# Antibody mutations against a Cro/C1-type HTH domain

The target is a Cro/C1-type HTH DNA-binding domain protein.

Target sequence: MYHVDVNKLNGKIAERNTTKEALADAIGINRSTFYRRLKTSTLTIRDIHGICKELSLTANEAVEIFLAA

Starting antibody Fv, numbered sequentially along each chain: VH: EVQLVESGGGLVQPGGSLRLSCVASGLTSDRIRSSWVRQAPGKGLEWVSAISSYLGYIYYSDSVKGRFTISRDSSMNTLYLQMDSLRVEDTAVYFCARRIIRPASDPSGPSNDSLYWGQGTLVTVSS VL: QSVVTQPPSVSAAPGQKVTISCSGGSFEDPYVLVSWYQQLPGTAPKLLIYDNNKRPSGIPDRFSGSKSGTSATLDITGLQTGDEADYYCGTPNEKDEGVVFGGGTKLTVL

Predicted complex (target, then binder):
């Protein structure tokens, strides 16, 4: 159904000069939990809100990354 | 040059309360993931609680949930553990462990060697 | 399961190699990352290895780590009497955002 476009997410991480470790900490989860949730498309809504805030994503960018078909 | 100093341990009766502090010196970052880890006499390490560096999300082990409260001051220099309803099994040396979380990008940036530990403070819960 | 198992003790002579094991059912997951900690007598723990096999700055390369199957290992070569300590592995908690430590392994250098 929907999945996370990891390539677009990685692109935004690079644009913002940050890391997946910093994102995981920002949303309050272990790095291994974050990687697992990315792989299995099981990010919570709280996770997504935290990522959007940390990366300053627009609504359109968030849809393209987190609601990919 | 980073040093963490715990304080606030002591002898307390079951059901009592203590407040631990961990004061940092030499920290140069406001992005610090902070944890309490304890070690009962002659036993191994046990994770107790953590607070994330930026948004301040808080986690507790099941053994302390509802009884302990982790917090930090606004400067990020001092970490606290409020311990209420203490039990004999809470007897341990309590260590403060703090890690600087930094964005990637700079080859000169720190590695994971930015994890620091204090020397510990002893909490004894005994009648 | 959140159980992580280590042997209670190992020993070897100065100059030799020792391997300390750490077993956990979650270790087959490539996203589970194992850390190793050294605790010298009477001191706080110190990070030796993170992310299965990476060394922090200041840790000599005679300490190395690996993870395969349900097992992680810490290898110590060129043993010195100063390596006599308790060694713990640590891994993410499956239920929450904490850390599960192994029970610890006492290394004796004979």
């Amino acid at each position: 159904m929907y999945h996370v476009d990891v390539n677009k997410l990685n692109g935004k991480i690079a644009e913002r000069n940050t890391t997946k470790e910093a994102l995981a900490d920002a949303i309050g989860i272990n790095r291994s939990t974050f990687y697992r949730r990315l792989k299995t498309s099981t990010l919570t809504i709280r996770d997504i809100h935290g990522i959007c805030k940390e990366l300053s994503l627009t609504a359109n960018e968030a849809v393209e990354i987190f609601l990919a078909a | 040059e980073v040093q963490l100093v715990e304080s606030g341990g002591g002898l307390v009766q079951p059901g009592g309360s203590l407040r631990l502090s961990c004061v940092a010196s030499g920290l140069t970052s406001d992005r610090i993931r902070s944890s309490w880890v304890r070690q009962a006499p002659g036993k191994g390490l046990e994770w107790v609680s953590a607070i994330s560096s930026y948004l301040g999300y808080i986690y507790y082990s099941d053994s302390v949930k509802g009884r302990f409260t982790i917090s930090r001051d606004s400067s990020m220099n001092t970490l606290y553990l409020q311990m209420d309803s203490l039990r004999v099994e809470d007897t341990a040396v309590y260590f403060c462990a703090r890690r600087i979380i930094r964005p990637a990008s700079d080859p000169s940036g720190p590695s994971n060697d930015s994890l620091y530990w204090g020397q510990g403070t002893l909490v004894t819960v005994s009648s | 399961q959140s159980v992580v198992t280590q042997p209670p003790s190992v020993s070897a002579a100065p100059g030799q190699k020792v391997t300390i094991s750490c077993s956990g059912g979650s270790f087959e997951d490539p996203y589970v990352l194992v850390s190793w900690y050294q605790q010298l007598p009477g001191t706080a723990p110190k990070l030796l290895i993170y992310d299965n096999n990476k060394r922090p700055s200041g840790i000599p390369d005679r300490f190395s780590g690996s993870k395969s199957g349900t097992s992680a290992t810490l290898d110590i070569t060129g043993l010195q009497t100063g390596d006599e300590a308790d060694y713990y592995c640590g891994t993410p908690n499956e239920k929450d955002e904490g850390v599960v430590f192994g029970g610890g392994t006492k290394l004796t250098v004979l």

All structures and binding outcomes here come from prediction, and none has been measured in an experiment.

## VH Arg102Phe and VH Ala104Asn

These CDR-H3 mutations leave predicted binding essentially unchanged. Neither the starting antibody nor the mutant can be placed reliably on the target, so there are no contacts to interpret. The start remains the working design.

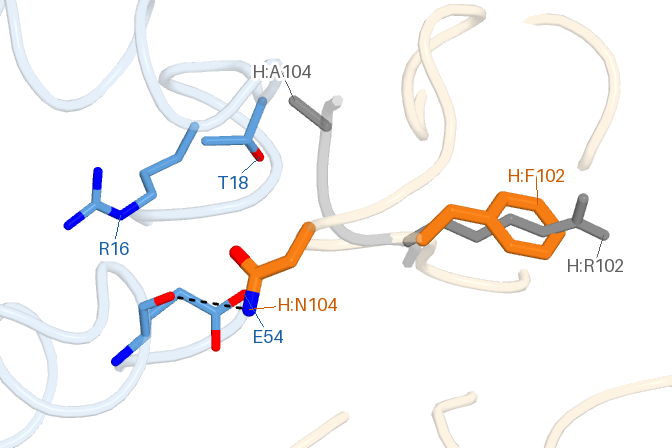
VH Arg102Phe and Ala104Asn near target Arg16, Thr18 and Glu54, with the old binder overlaid on the new pose (old side chains gray, new orange, target blue). Throughout, dashed lines are the polar contacts of just the one model drawn; the text goes by what most predictions agree on, which may be fewer bonds.

## VH Ile101Val and VL Tyr31Asn

With smaller side chains in CDR-H3 and CDR-L1, the mutant comes out far ahead in the prediction. A definite pose emerges: VH Val101 rests on target Asp25 and Ala26, and VL Asn31 on target Ser32 and Tyr35. Less bulk may let the loops settle against these helices, though either mutation could be responsible. Both enter the working design.

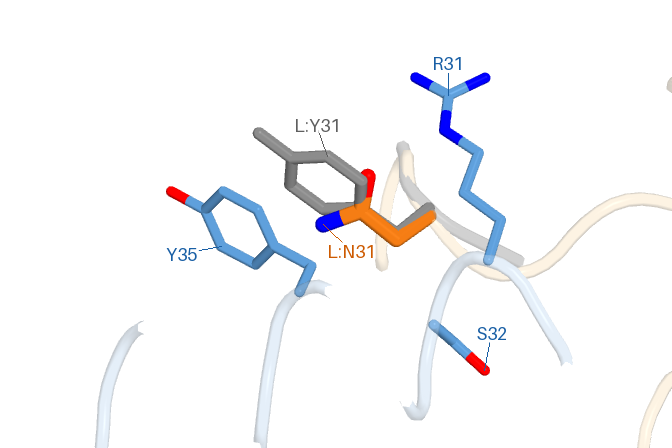
VL Tyr31Asn near target Arg31, Ser32 and Tyr35, with the old binder overlaid.

## VH Asp106Asn and VL Glu97Ser

The predicted effect of removing these negative charges is positive. In CDR-L3, VL Glu97 lay against target Ile29, Asn30 and Thr33, hydrogen bonding to the last two. Serine keeps only the packing and backbone bond at target Asn30, so a compact, neutral group may suit this loop better. VH 106 has no lasting contact in either form. Both mutations are kept.

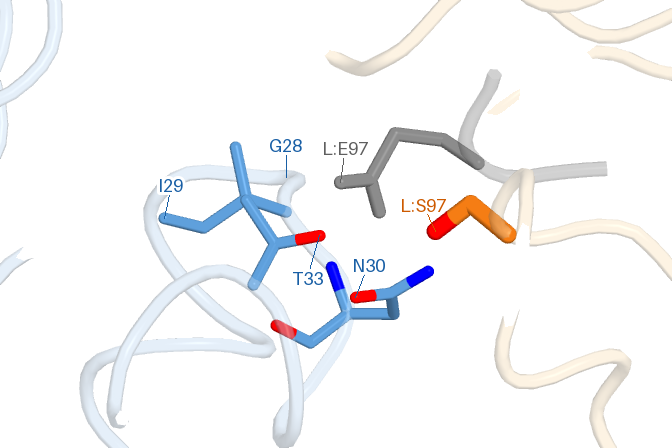
VL Glu97Ser beside target Gly28, Ile29, Asn30 and Thr33.

## VH Ser108Pro and VL Asn31Tyr

This mutant is predicted to bind much more weakly. VL Asn31 only grazes target Glu21 and Arg31, whereas tyrosine packs against both and Tyr35, its backbone bonding to target Arg31. VH 108 stays off the target, though proline could constrain CDR-H3. The added contacts do not explain the loss.

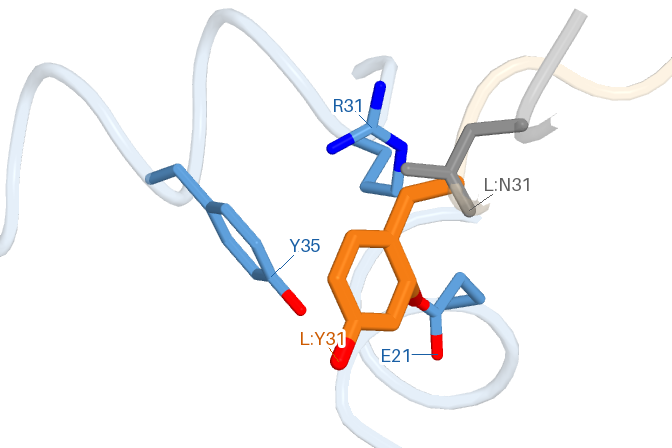
VL Asn31Tyr with target Glu21, Arg31 and Tyr35.

## VH Asn112Asp and VL Asn31Tyr

The pair is computed to be strongly unfavorable. VH 112 makes no stable contact before or after. VL Tyr31 now lies on target Ser32 and Tyr35, while VL Ser97 loses its bond to the target Asn30 backbone. The ring may disturb how the light chain sits.

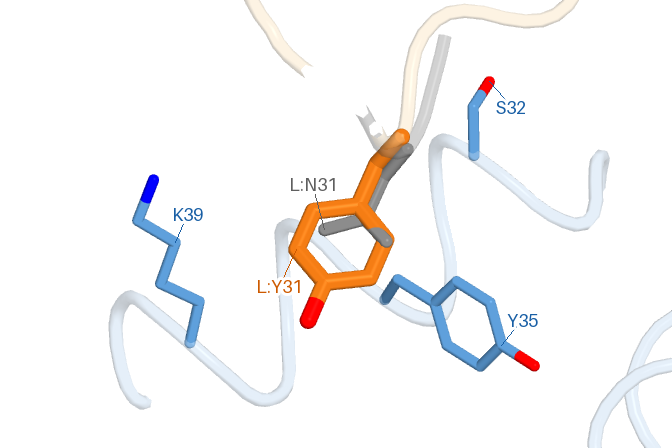
VL Asn31Tyr near target Ser32, Tyr35 and Lys39, with the old binder overlaid.

## VH Gly56Asp and VH Tyr59Ser

These CDR-H2 mutations fall far behind in the prediction. The backbone of VH Gly56 bonded to target Arg46, and VH Tyr59 bonded to the target Gly28 backbone. Neither replacement holds a contact. Serine is probably too short to reach, and aspartate may restrict a turn that glycine allows.

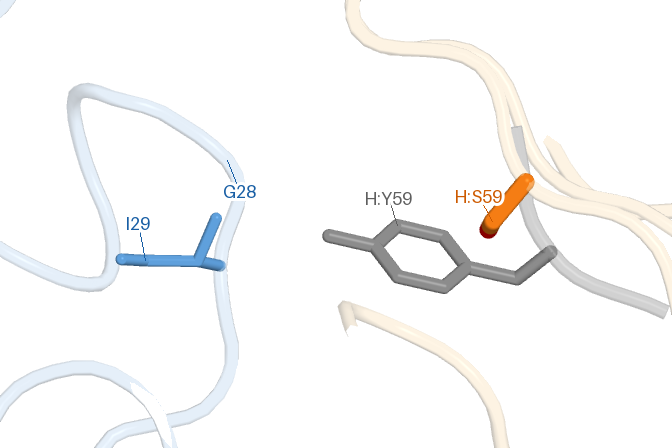
VH Tyr59Ser beside target Gly28 and Ile29.

## VH Tyr54Arg and VL Asn31Tyr

The predicted effect is strongly negative. VH Tyr54 packed on target Lys53 and Glu54 and hydrogen bonded to the latter; arginine makes a salt bridge with that glutamate. VL Tyr31 spreads across target Ser32, Tyr35, Arg36 and Lys39, and the pose shifts. Its presence in the earlier setbacks makes this tyrosine the likelier cause.

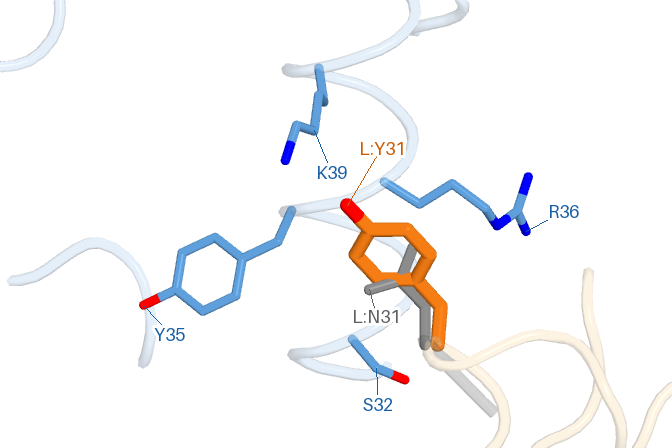
VL Asn31Tyr near target Ser32, Tyr35, Arg36 and Lys39, with the old binder overlaid.

## VH Ser52Gly and VH Tyr57Met

This CDR-H2 mutant is expected to bind far more weakly. Glycine gives up the contact of VH Ser52 with target Gly28. Methionine preserves the packing of VH Tyr57 on target Ile29 and Arg46 but, lacking a hydroxyl, loses the hydrogen bonds to target Thr44 and Asp47. Hydrophobic bulk alone may be insufficient here.

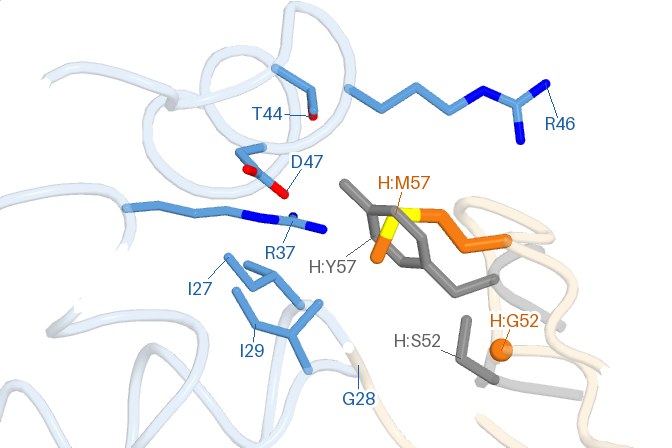
VH Ser52Gly and Tyr57Met around target Gly28, Ile29, Thr44, Arg46 and Asp47.

## VH Ser52Trp and VH Ala104His

Enlarging both residues is computed to be highly unfavorable. VH Trp52 still meets target Gly28 and adds packing and a backbone bond at Ala26. VH His104 touches target Thr18 and Ala22, but loses the bonds that the alanine's backbone made to target Thr18 and Glu54. The pose moves, suggesting that at least one ring is too large.

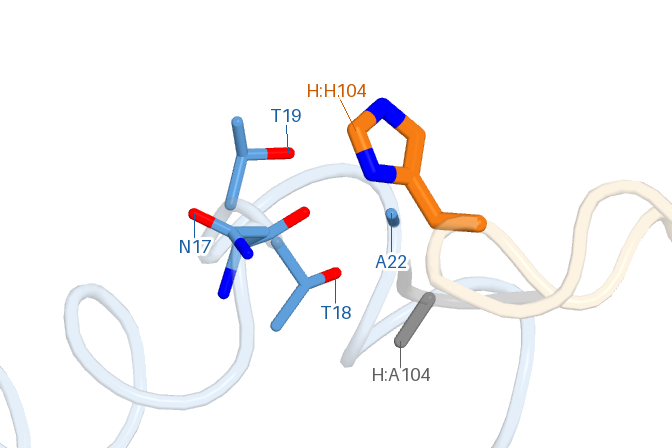
VH Ala104His near target Asn17, Thr18, Thr19 and Ala22, with the old binder overlaid.

## VH Arg99Asn and VL Ser97Asn

The double asparagine mutant comes out far behind in the prediction. It no longer has a reliable pose. VH Arg99 in CDR-H3 formed a salt bridge with target Asp25, which neutral asparagine cannot replace, and VL Ser97 bonded to the target Asn30 backbone. The lost charge pair is a plausible cause, but is not tested alone.

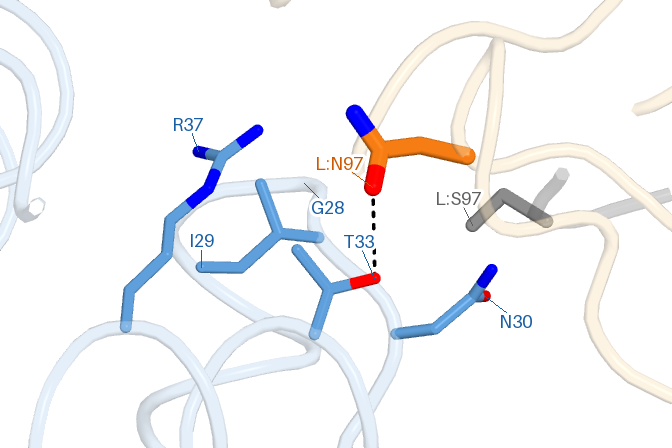
VL Ser97Asn with target Gly28, Ile29, Asn30, Thr33 and Arg37.

## VH Ser52Ile and VH Ile58Thr

This CDR-H2 mutant is predicted to bind more tightly. VH Ile52 covers target Gly28, as serine did, and may fit better against the backbone that glycine leaves exposed. VH 58, previously without a stable contact, now bonds through its backbone to target Arg46. Nearby, VH Tyr54 moves from target Lys53 and Glu54 to Ala26. Both mutations join the working design.

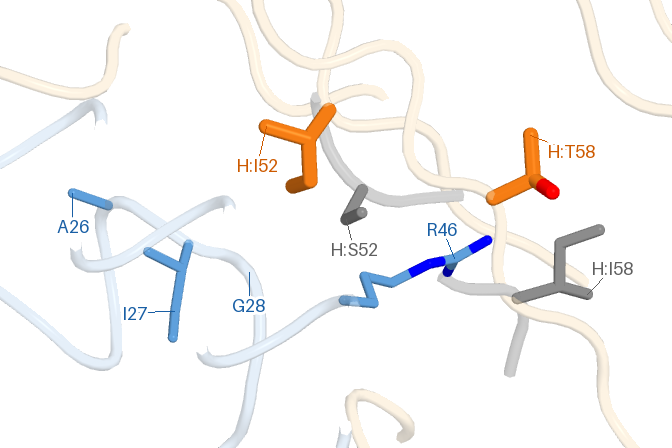
VH Ser52Ile and Ile58Thr beside target Ala26, Ile27, Gly28 and Arg46.

## VH Ile52Val and VL Gly98Ser

Despite the modest substitutions, the predicted effect is large and negative. Valine, one carbon smaller than isoleucine, only brushes target Ala26, Ile27 and Gly28. VL 98 keeps its backbone bond to target Asn30, but neighboring VL Asn93 and VL Lys95 lose bonds to target Asn30 and Arg37, respectively. Looser packing or a distorted CDR-L3 could each contribute.

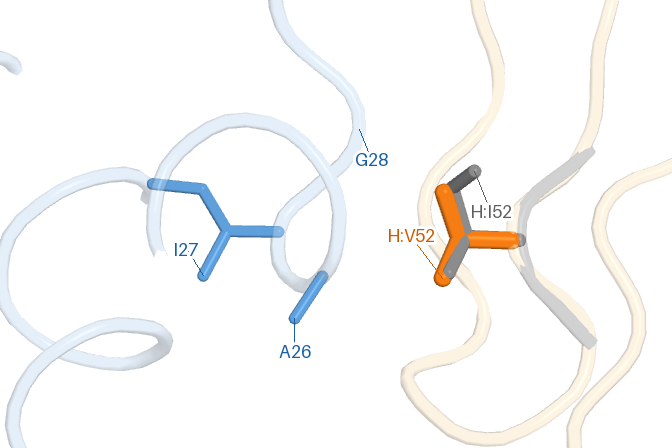
VH Ile52Val facing target Ala26, Ile27 and Gly28.

## VH Tyr57Lys and VH Ser111Arg

Adding these positive charges is computed to be very unfavorable. VH Lys57 pairs with target Asp47, and VH Arg111 with target Glu21 and Asp25, replacing serine's hydrogen bond to Asp25. However, the bonds from VH Tyr57 to the backbone of target Arg46 and Gly50 disappear, as does the VH Thr58 bond. Exposed salt bridges may be poor compensation for a well-seated ring.

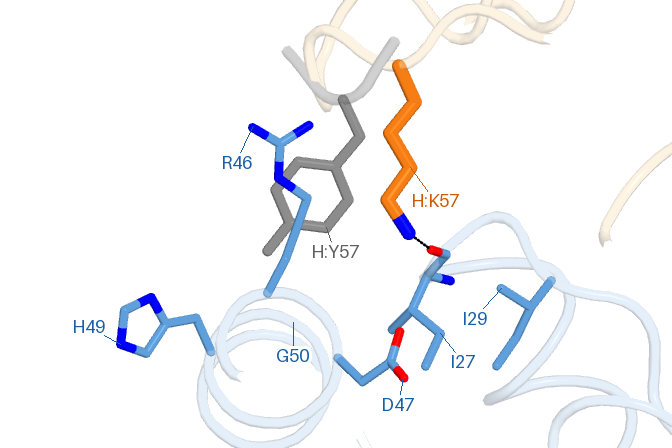
VH Tyr57Lys among target Ile27, Arg46, Asp47 and Gly50.

## VH Ser105Arg and VL Glu94Phe

The prediction puts this mutant about level with the working design, which stays as it is. VH Ser105 only skimmed target Arg16 and Glu54. Arginine packs against them and bonds to target Ser56, but brings like charges together at Arg16, perhaps canceling the gain. VL 94 bonds to target Thr33 and Arg36 through its backbone, which phenylalanine preserves.

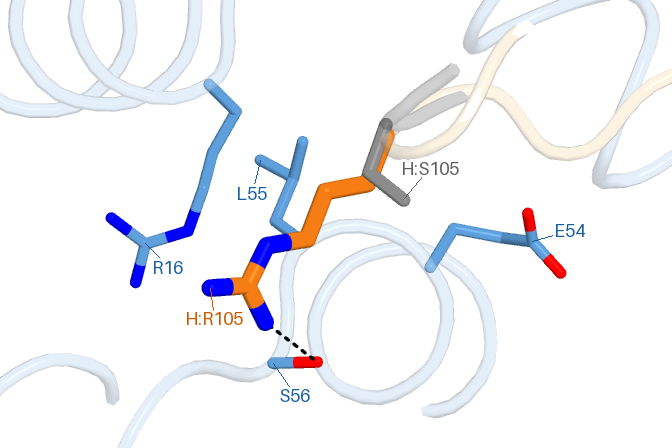
VH Ser105Arg with target Arg16, Glu54, Leu55 and Ser56.

## VH Leu55Arg and VL Asp96Asn

This mutant is predicted to bind far more weakly. Its placement on the target becomes uncertain. VH Leu55 rested on target Ile27 and Lys53, a hydrophobic side chain and a positive one that should both suit arginine poorly. VL Asp96 bonded through its backbone to target Asn30 and Thr33, and losing its charge may also matter.

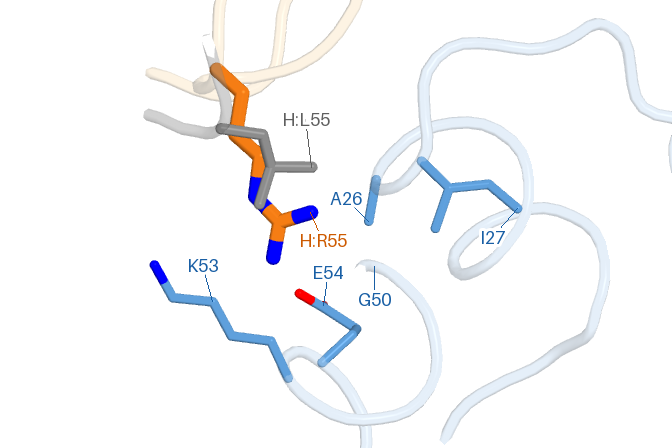
VH Leu55Arg near target Ala26, Ile27, Gly50, Lys53 and Glu54.

## VL Asn31Tyr and VL Ser97Glu

Restoring these starting residues has a strongly negative predicted effect. By now VL Asn31 hydrogen bonds to target Arg31 and Ser32, while tyrosine only packs on Ser32 and Tyr35. VL Glu97 trades serine's bond to the target Gly28 backbone for contacts with Ile29 and Asn30. VH Tyr57 also loses its bonds to the target backbone, suggesting that the disturbance crosses the interface.

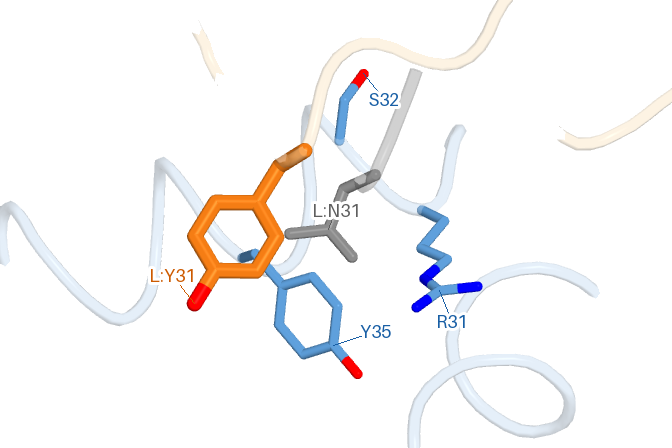
VL Asn31Tyr beside target Arg31, Ser32 and Tyr35.

## VL Val32Leu and VL Gly98Gln

The mutant lands well behind in the prediction, by a large margin. VL 32 only grazes target Ser32 in either form. VL Gln98 loses glycine's backbone bond to target Asn30, and VH Tyr59 loses contacts with target Ile27 and Gly28. Together with the serine mutant, this suggests that a side chain at VL 98 is poorly accommodated.

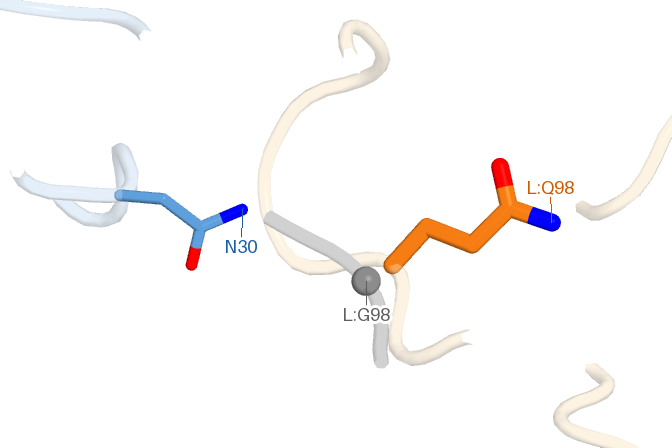
VL Gly98Gln next to target Asn30.

## VH Tyr54Arg and VL Val99Glu

This pair is computed to be favorable. VH 54 leaves target Ala26 to form a salt bridge with Glu54, and VL Asp96 gains one with target Arg37. VL 99 makes no lasting contact either way. The same arginine fared badly alongside VL Tyr31 in an earlier background, so its value may depend on context, and the glutamate could contribute indirectly. Both mutations are kept.

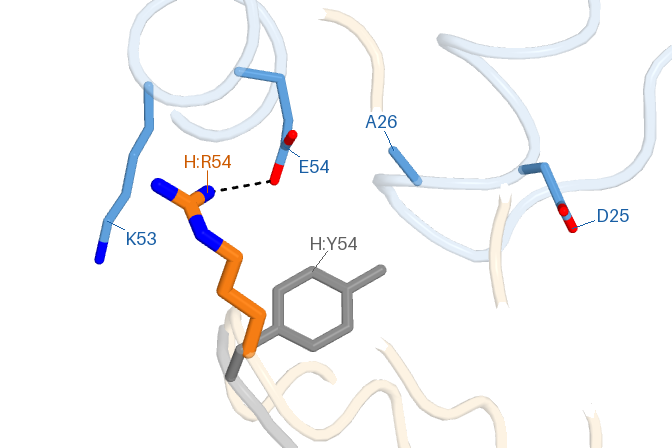
VH Tyr54Arg with target Asp25, Ala26, Lys53 and Glu54.

## The final design

The last mutant is the best overall, with a confidently modeled interface and much stronger predicted binding than the start. It carries VH Ser52Ile, Tyr54Arg, Ile58Thr, Ile101Val and Asp106Asn, plus VL Tyr31Asn, Glu97Ser and Val99Glu.

Final sequences: VH: EVQLVESGGGLVQPGGSLRLSCVASGLTSDRIRSSWVRQAPGKGLEWVSAIISRLGYTYYSDSVKGRFTISRDSSMNTLYLQMDSLRVEDTAVYFCARRIVRPASNPSGPSNDSLYWGQGTLVTVSS VL: QSVVTQPPSVSAAPGQKVTISCSGGSFEDPNVLVSWYQQLPGTAPKLLIYDNNKRPSGIPDRFSGSKSGTSATLDITGLQTGDEADYYCGTPNEKDSGEVFGGGTKLTVL

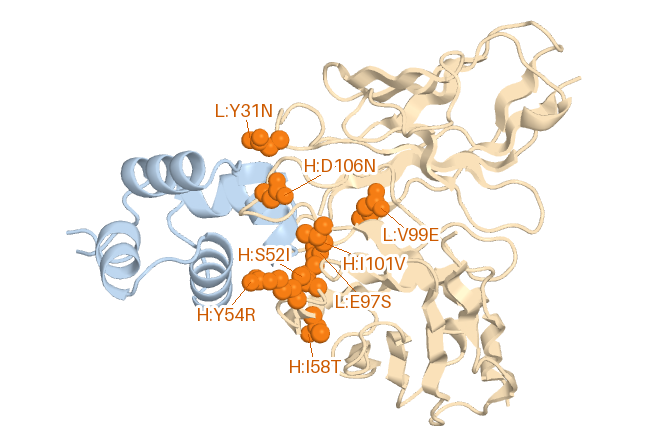
The final complex, with the target pale blue, the binder pale orange and side chains that differ from the start as orange spheres.

## What this target wants from a binder

Because mutations come in pairs, preferences at single positions are inferences. The predictions favor a close fit around the target's Gly28–Asn30 loop and adjoining helices. On the heavy chain, that means isoleucine at VH 52 over target Gly28, leucine at VH 55 against target Ile27, and a compact valine at VH 101 on target Asp25 and Ala26. Tyrosines at VH 57 and 59 supply both packing and hydrogen bonds to the target backbone.

On the light chain, the predictions favor small residues: asparagine at VL 31 against target Arg31, Ser32 and Tyr35, and serine at VL 97 and glycine at VL 98 along the target loop. The favored charge pairs are VH Arg99 with target Asp25, VH Arg31 and Arg54 with target Glu54, and VL Asp96 with target Arg37.

The predictions disfavor tyrosine at VL 31, side chains at VL 98, very small or very large residues at VH 52, and giving up the CDR-H2 tyrosines at VH 57 and 59, even for a new salt bridge.